# Reading a Designed Interface: A Three-Helix Site on a MerR-Type Protein

The target is a HTH merR-type domain-containing protein from the Terrabacteria group, and the binder is a minibinder of 74 residues.

Target sequence: MYHIKEAAQLGHVSVRTLQYYDHIGLLVPHKADNGYRHYTNEDLDTLQTILYFKYLGFPLTTIGKLLVQSKDNRLPLLEDQLALLKSQRVQLDVLIATLQKTIQAQKEGILMPVYKKSLRDLPVTTVKSMNHKLVSFTEISLLMRR

Starting binder sequence: SPAELAERMRAVAASGDPALLEEMKREYEVAAEAFMAQADDDDEDEDEDTEEGRQRREMLDAMRDFYQAVLRSQ

Backbone model:
């Protein structure tokens, strides 16, 4: 039996993460009479499974389904995630190629008009993705004014 | 705002509508990750009688309700 601090240490997660998993019902440990959480070896195995799927990029709601479904019912969820990861790889390849062109232009002494053209030619989804990485529309606008 | 997000999550969860649940999944996952990333080195649940503590409990309950609604929707 492990207390919440020990379980968090073993799983390399915060105590808040385990409290959250318990609160939403994803991983519910036994409660002692004083209300303290006690994790079994089986609970730690479940935690490891959650972290494995989290590492593969599954959202928590999908991980919850994977935990309760039979092995035969998991396959569509696994295949959907694989397709998503492959799509993300393609998008990363586009970004890498764009940056390589920008670096080459910089090495040749061409002023940064290349990135201004690239922003104008980028699809809307790419601009949204940049904003999700903490690049606000205001920051993009300031770059465009330079 | 957090309060508006929590209210929307509870409403969508209560509806049980699979289309609304699907639309909100990304927003839920972002909120869940942000909540888990907040600093908290206390080892057990602490209920604070502050405005921040009340908002935290409301968000947690909304996220639980949404999570459970998604699981039930198949």
């Amino acid at each position: 039996m492990y207390h919440i601090k020990e379980a968090a240490q073993l799983g390399h997660v915060s105590v808040r993460t385990l409290q959250y998993y318990d609160h939403i019902g994803l991983l519910v440990p036994h409660k002692a009479d004083n209300g303290y959480r006690h994790y079994t070896n089986e609970d730690l195995d479940t935690l490891q499974t959650i972290l494995y799927f989290k590492y593969l990029g599954f959202p928590l709601t999908t991980i919850g389904k994977l935990l309760v479904q039979s092995k035969d019912n998991r396959l569509p969820l696994l295949e959907d995630q694989l397709a998503l990861l492959k799509s993300q790889r393609v998008q990363l390849d586009v970004l890498i190629a764009t940056l390589q062109k920008t670096i080459q232009a910089q090495k040749e002494g061409i002023l940064m008009p290349v990135y201004k053209k690239s922003l104008r030619d980028l699809p809307v989804t790419t601009v949204k993705s940049m904003n999700h990485k903490l690049v606000s529309f205001t920051e993009i606008s300031l770059l465009m004014r330079r | 705002s957090p309060a508006e997000l929590a209210e929307r999550m509870r409403a969508v969860a209560a509806s049980g509508d699979p289309a609304l649940l699907e639309e909100m999944k990304r927003e839920y996952e972002v909120a869940a990750e942000a909540f888990m990333a907040q600093a908290d080195d206390d080892d057990e649940d602490e209920d604070e009688d502050t405005e921040e503590g009340r908002q935290r409990r409301e968000m947690l309950d909304a996220m639980r309700d949404f999570y459970q609604a998604v699981l039930r929707s198949q």

Both the structures and the verdicts on binding in these notes come from computation, not from experiment.

## The site and the binder's two faces

The target's site has two parts. One runs from S14 through I24 to L26 and includes R16, T17, Y20, Y21 and H23. The other comprises K54 and the stretch from P59 to K65, with T61 and G64 along it. The site is mixed: aromatic rings and small hydrophobic patches sit beside the positive charges of R16, K54 and K65.

The binder meets it mainly with helix 2 (K25 to M36) and helix 4 (R56 to L71), plus the loop that follows helix 2. Each candidate below is compared with the reference, meaning the best design so far.

## The T61 patch and its neighbors

The first candidate carries E29V, D41I and Y67F. In helix 2, the binder's E29 lies against the target's P59 and L60 and hydrogen-bonds to T61 and to the backbone of L60 and T61. D41, in the loop, has no lasting contact. Y67, in helix 4, rests against I24, L26 and T61. Predicted affinity falls sharply, and the starting design remains the reference. V29 touches nothing steadily, I41 reaches R16 and Q19, and F67 keeps its neighbors and adds L60. The loss of polar contacts at 29 is a plausible cause, since valine's side chain cannot hydrogen-bond, but the three replacements are not separated.

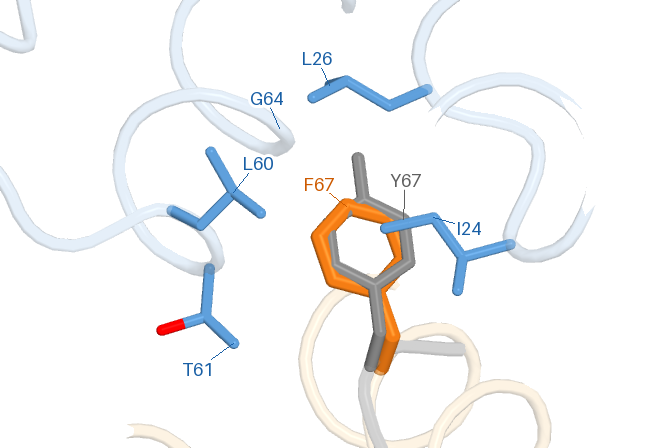
Close-up of Y67F, with the target's I24, L26, L60, T61 and G64. Here and below, any dashes link polar atoms that lie close in one sampled model; only those that persist from model to model count as bonds in the text.

Next comes a single replacement, V70W, near the end of helix 4, where the binder's V70 sits against the target's T61. Predicted affinity falls, so the reference is unchanged. W70 still covers T61 and also reaches K65, while the binder's D40 lets go of R16. The contacts at position 70 grow, so they do not explain the drop.

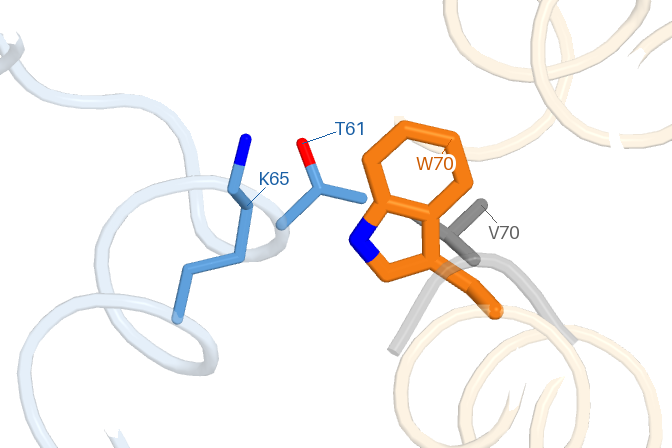
Close-up of V70W, with the target's T61 and K65.

Y28I and D61S are tried together. The binder's Y28 hydrogen-bonds to the target's Y20 and lies against T61; D61, in helix 4, hydrogen-bonds to H23. With both replaced, predicted affinity falls and the reference stays. Neither I28 nor S61 keeps a steady contact, and E29 loses part of its hold on L60. Perhaps isoleucine, having no aromatic ring, is a poor stand-in beside T61, though the share of each replacement is unknown.

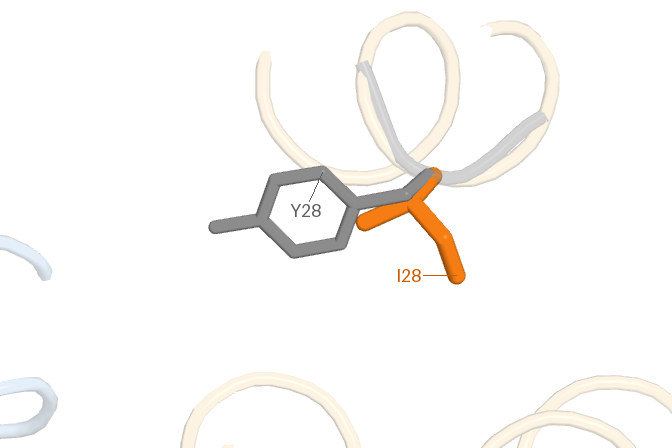
Close-up of Y28I, with the old binder laid onto the new pose.

The next pair is E33D and Q38W. The binder's E33 forms a salt bridge with the target's K54, and Q38, in the loop, hydrogen-bonds to R16 and rests on it. This candidate also loses predicted affinity, and the reference holds. D33 keeps the salt bridge. W38 still covers R16 but no longer hydrogen-bonds to it, which may be part of the cost.

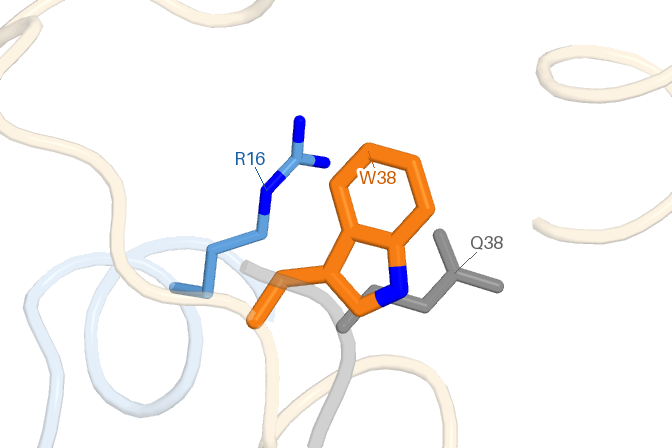
Close-up of Q38W, with the target's R16.

## Around Y20 and H23

A32S is a small replacement in the middle of helix 2, where the binder's A32 lies against the target's Y20. Predicted affinity rises, and the design with S32 becomes the reference. S32 keeps that contact and adds a hydrogen bond to Y20, while M36 now reaches Y21. Since this is the only replacement, the gain belongs to it, and the likely reason is that serine adds a polar group at almost no cost in size.

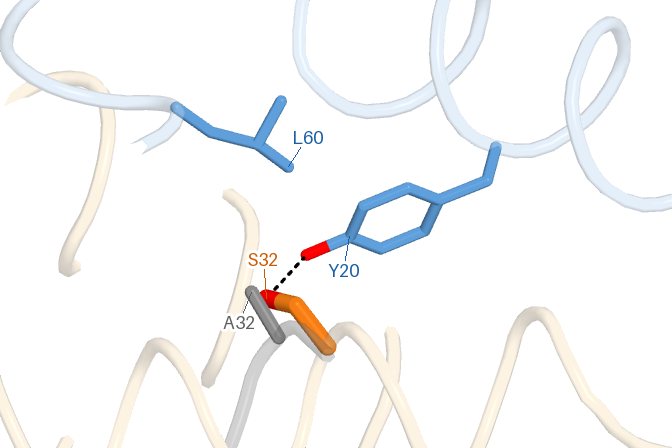
Close-up of A32S, with the target's Y20 and L60.

On this reference, a candidate combines E29Y, D40E and L71F. E29 still holds the backbone of the target's L60 and T61, the loop's D40 hydrogen-bonds to the backbone of V15 and R16, and L71, in helix 4, rests on G64. The result is a sharp fall in predicted affinity, and the reference keeps its place. Y29 hydrogen-bonds to T61 but loses the backbone contacts, E40 touches only S14, and F71 spreads onto K65. S32 also loses its bond to Y20. Replacing an acid with a bulky ring at 29 may contribute, but the three changes cannot be told apart.

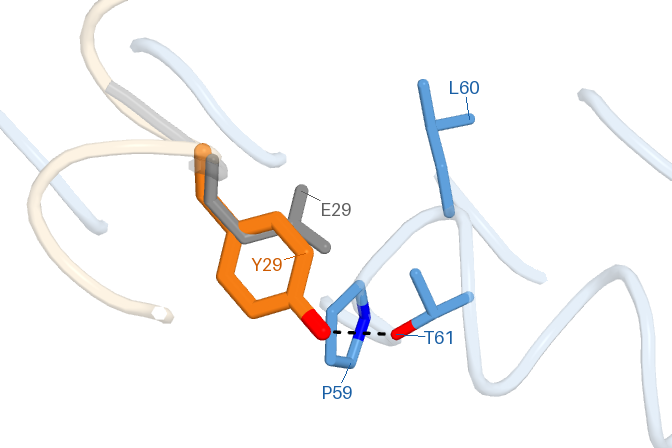
Close-up of E29Y, with the target's P59, L60 and T61.

Y28N and E33H return to two helix 2 positions: Y28, which touches the target's Y20 and T61, and E33, which pairs with K54. Predicted affinity falls, and the reference is kept. N28 has only a faint contact with Y20, and H33 has no steady one. One likely factor is that histidine lacks the firm negative charge that pairs with a lysine.

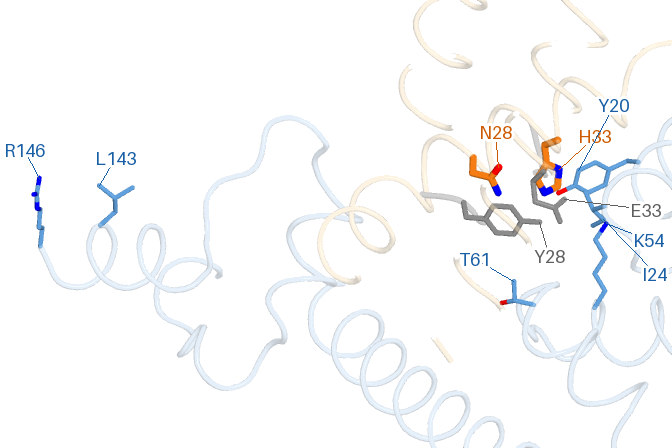
Close-up of Y28N and E33H, with the target's Y20, I24, K54, T61, L143 and R146.

Another candidate joins Q38E, L60F and D61T. Q38 rests on the target's R16. L60 lies against Y20 and H23 and hydrogen-bonds to H23 through its own backbone, and D61 hydrogen-bonds to H23. Predicted affinity drops a long way, leaving the reference in place. E38 gains a salt bridge with R16, and F60 touches R16, Q19, Y20 and H23, yet T61 on the binder touches nothing steadily and both hydrogen bonds to H23 are gone. The larger ring at 60 may disturb its neighbors, but no single replacement can be blamed.

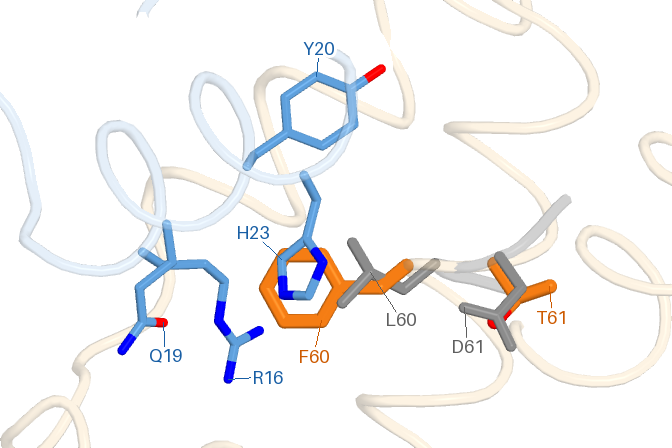
Close-up of L60F and D61T, with the target's R16, Q19, Y20 and H23.

E33A, D41E and R64Y follow as a set. E33 pairs with the target's K54, D41 makes no steady contact, and R64, in helix 4, lies against H23 and I24. Predicted affinity falls sharply, and the reference stands. The model cannot place this binder reliably, so there are no new contacts to interpret, and the cause stays open.

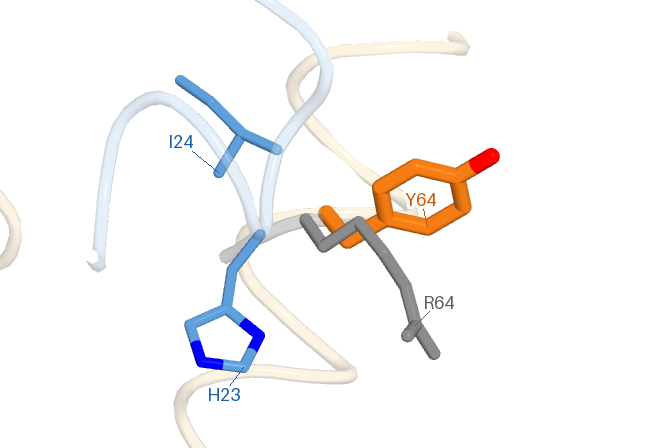
Close-up of R64Y, with the target's H23 and I24.

## R16 and the ends of helix 4

Here R56E and L71M are made together, at opposite ends of helix 4. The binder's R56 sits near the target's R16, positive beside positive, and L71 rests on G64. Predicted affinity rises, and both replacements enter the reference. E56 forms a salt bridge with R16, while M71 reaches T61 and K65 as well as G64. Turning a repulsion into an attraction is a natural explanation, but the longer methionine may matter as much.

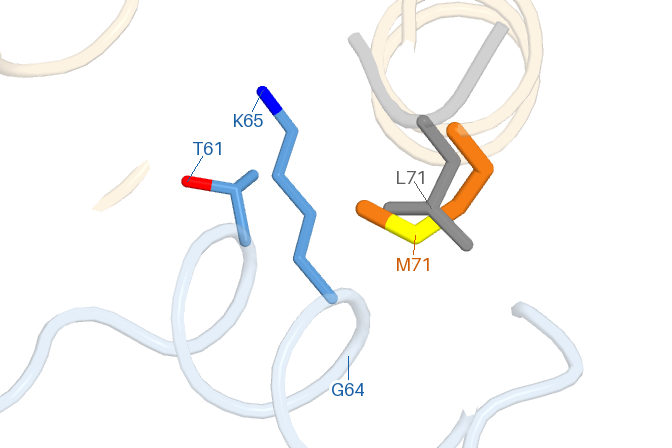
Close-up of L71M, with the target's T61, G64 and K65.

Q38D, R64T and Q68S come next. Q38 hydrogen-bonds to the target's R16, R64 lies against H23 and I24, and Q68, in helix 4, hydrogen-bonds to the backbone of I24. Predicted affinity falls, and the reference does not move. D38 gains a salt bridge with R16, and T64 keeps its neighbors and adds a hydrogen bond to H23, but S68 touches nothing steadily. Serine is shorter than glutamine, so the lost contact at 68 is a reasonable suspect, though not an isolated one.

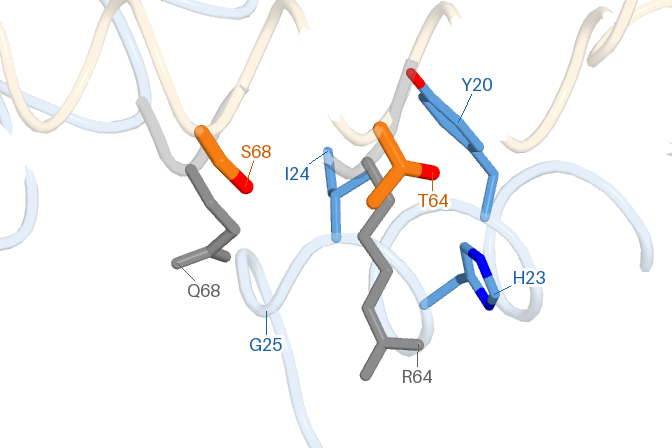
Close-up of R64T and Q68S, with the target's Y20, H23, I24 and G25.

A further set is F35L, Q38D and Y67K. F35, in helix 2, rests on the target's R16 and Y20 and hydrogen-bonds to R16 through its backbone; Q38 also holds R16; Y67 lies against I24, L26 and T61. Predicted affinity falls sharply, and the reference is retained. Again the model gives no dependable placement. A charged lysine suits a hydrophobic contact poorly, which may contribute.

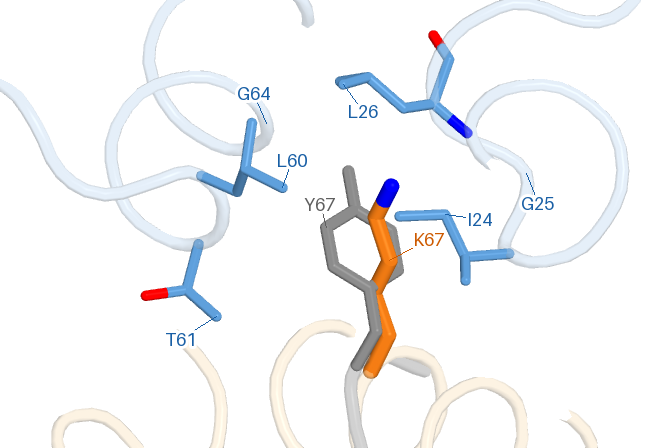
Close-up of Y67K, with the variant laid onto the earlier design's pose and the target's I24, G25, L26, L60, T61 and G64.

## The end of helix 2 and the facing helix 4

F35L and M36D change neighbors near the end of helix 2. F35 has the contacts just described, and M36 lies against the target's T17, Y20 and Y21. Predicted affinity falls steeply, and the reference survives. L35 touches only Y20. D36 pairs with K54, but E33 loses its own salt bridge there. Exchanging a hydrophobic side chain for a charged one beside two tyrosines is a probable part of the cost.

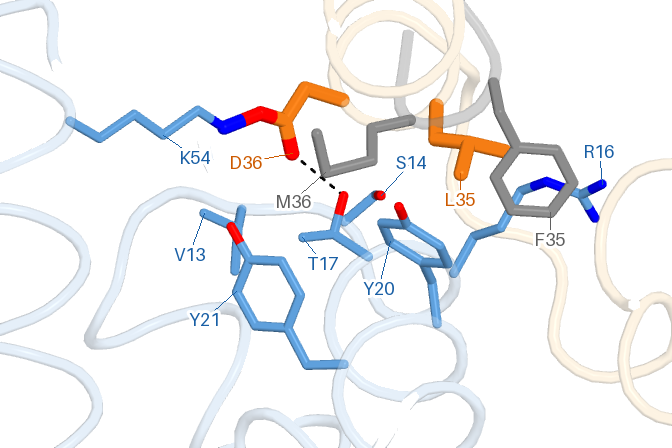
Close-up of M36D and F35L, with the target's V13, S14, R16, T17, Y20, Y21 and K54.

R64Y now stands alone, replacing the arginine that rests on the target's H23 and I24. Predicted affinity falls, and R64 stays in the reference. Y64 covers the same two residues, so the direct contacts do not account for the loss. Around it, however, S32 loses its bond to Y20, and L60 and D61 lose theirs to H23, perhaps because the new side chain crowds them.

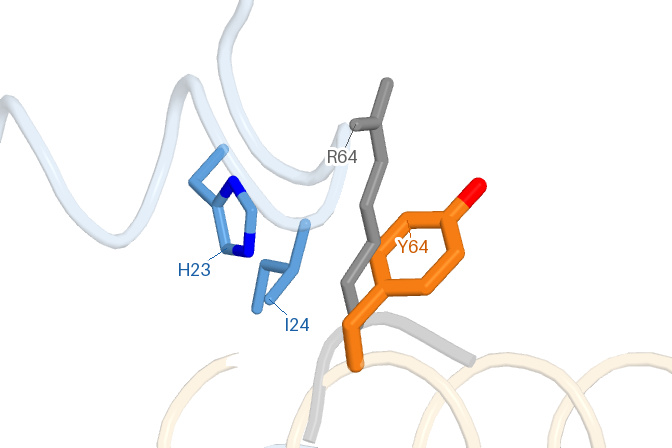
Close-up of R64Y, with the target's H23 and I24.

Q38E is also tested alone, at the loop residue that hydrogen-bonds to the target's R16 and rests on it. Predicted affinity hardly moves, and the reference keeps Q38. E38 still covers R16 and forms a salt bridge with it. The added charge pairing apparently brings no net benefit.

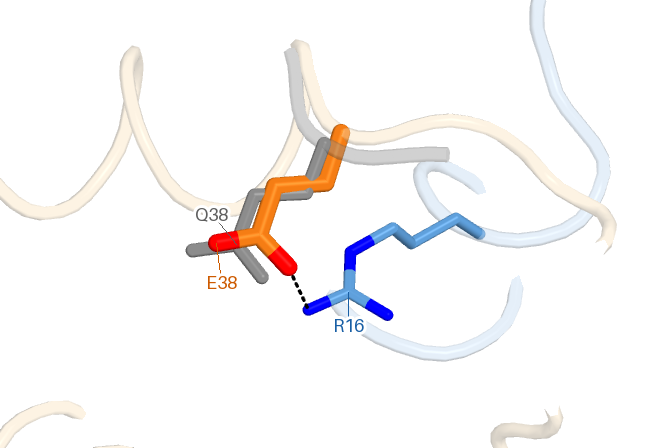
Close-up of Q38E, with the target's R16.

Y28F, F35I and A39P arrive together. Y28 hydrogen-bonds to the target's Y20 and lies against T61, F35 rests on R16 and Y20, and the loop's A39 has only a slight contact with R16. Predicted affinity rises, and all three join the reference. F28 keeps T61 without the bond to Y20; I35 keeps Y20 and its backbone bond to R16; P39 makes no steady contact. The ring at 28 may matter more than its hydroxyl, but the gain cannot be divided among the three.

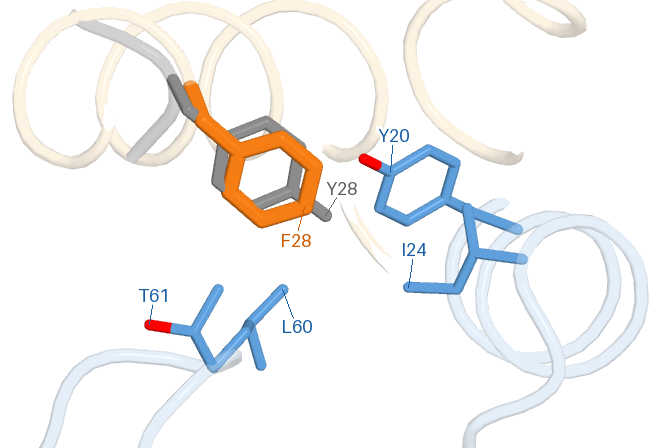
Close-up of Y28F, with the target's Y20, I24, L60 and T61.

Q38E reappears with M71N. In this reference Q38 hydrogen-bonds to the target's R16, and M71 lies against T61, G64 and K65. Predicted affinity falls, and the reference is unaltered. E38 forms its salt bridge; N71 keeps G64 and hydrogen-bonds to the backbone of K65, but leaves T61. As Q38E alone was nearly neutral in the earlier reference, the shorter, polar asparagine is the likelier cause.

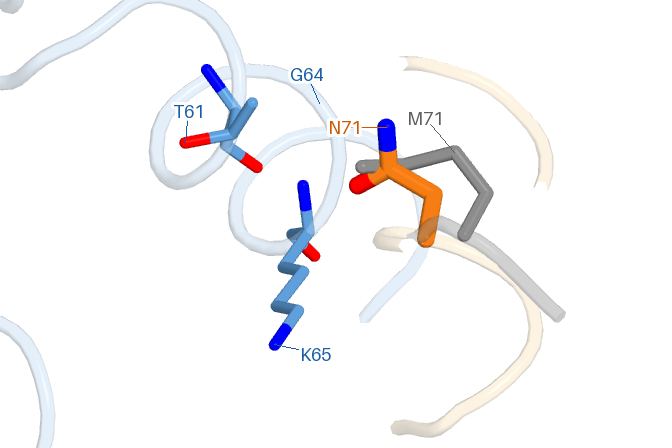
Close-up of M71N, with the target's T61, G64 and K65.

T50S and M63F pair a loop residue that touches nothing steadily with a helix 4 methionine that rests on the target's Y20. Predicted affinity is essentially level, so the reference is not replaced. S50 remains without contact and F63 still covers Y20, which suggests that either hydrophobic side chain can serve at 63.

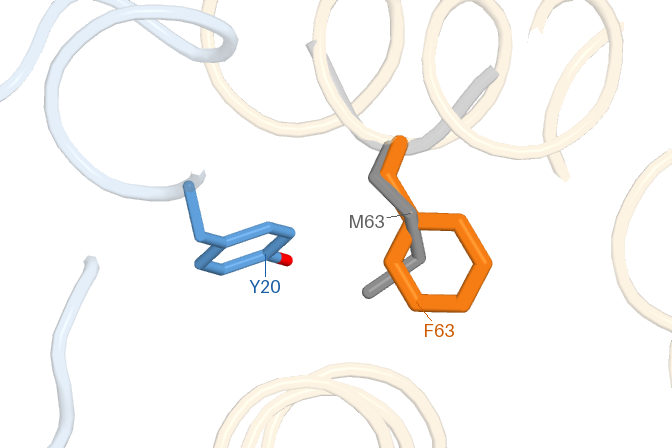
Close-up of M63F, with the old binder laid onto the new pose and the target's Y20.

M36R is a single replacement at the methionine that lies against the target's T17, Y20 and Y21. Predicted affinity falls, and M36 is kept. R36 touches T17 and K54 but leaves both tyrosines, and its positive charge now sits close to that of K54, a likely source of the penalty.

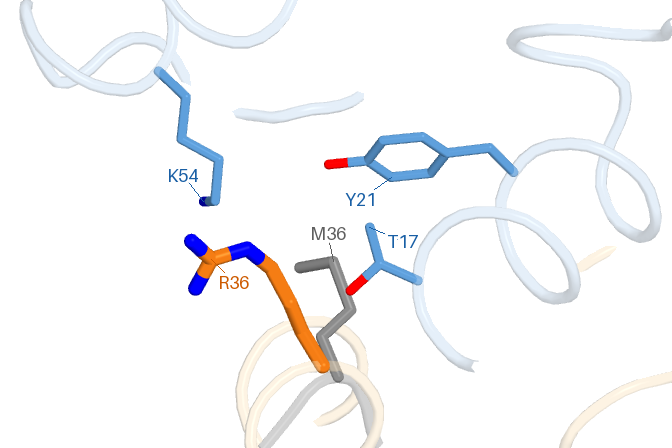
Close-up of M36R, with the old binder laid onto the new pose and the target's T17, Y21 and K54.

## The best design

The best design overall is the reference reached with Y28F, F35I and A39P, which also carries A32S, R56E and L71M. Its predicted affinity is far above that of the starting design, and its modelled interface is confident.

Best binder sequence: SPAELAERMRAVAASGDPALLEEMKREFEVASEAIMAQPDDDDEDEDEDTEEGRQEREMLDAMRDFYQAVMRSQ

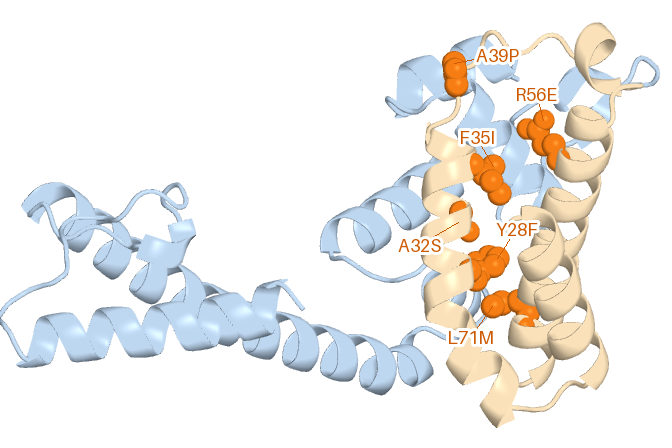
The whole final complex, with the target in pale blue, the binder in pale orange, and the side chains that differ from the start as orange spheres.

## What this target wants from a binder

The predictions favor a helix 2 that presents a ring at 28 for the target's T61, a small polar serine at 32 for Y20, and an uncharged, hydrophobic side chain at 36 for T17, Y20 and Y21. Serine at 32 and the losses from arginine at 36 rest on single replacements; the ring at 28 is inferred from mixed sets. Acids at 29 and 33 look worth keeping, the first for the backbone of L60 and T61, the second for K54, though neither was tested alone. At 35, isoleucine appears in a better design and leucine only in much poorer ones, always with other changes.

On helix 4, the predictions favor an acid at 56 facing R16 and a methionine at 71 along T61, G64 and K65, with the caveat that these two arrived together. They also favor keeping valine at 70 and arginine at 64, where tryptophan and tyrosine, each tested alone, cost predicted affinity. L60, D61, Y67 and Q68 are best left in place for now, since every set that changed them did worse, but none was isolated. Position 63 tolerates methionine or phenylalanine, and position 38 accepts glutamine or glutamate about equally.

What to avoid is positive charge near R16 or K54, and extra bulk added only to gain contact. W70 touches more of the target than V70 does and is still predicted to bind less well. A longer list of contacts is therefore not, by itself, a sign of a better design.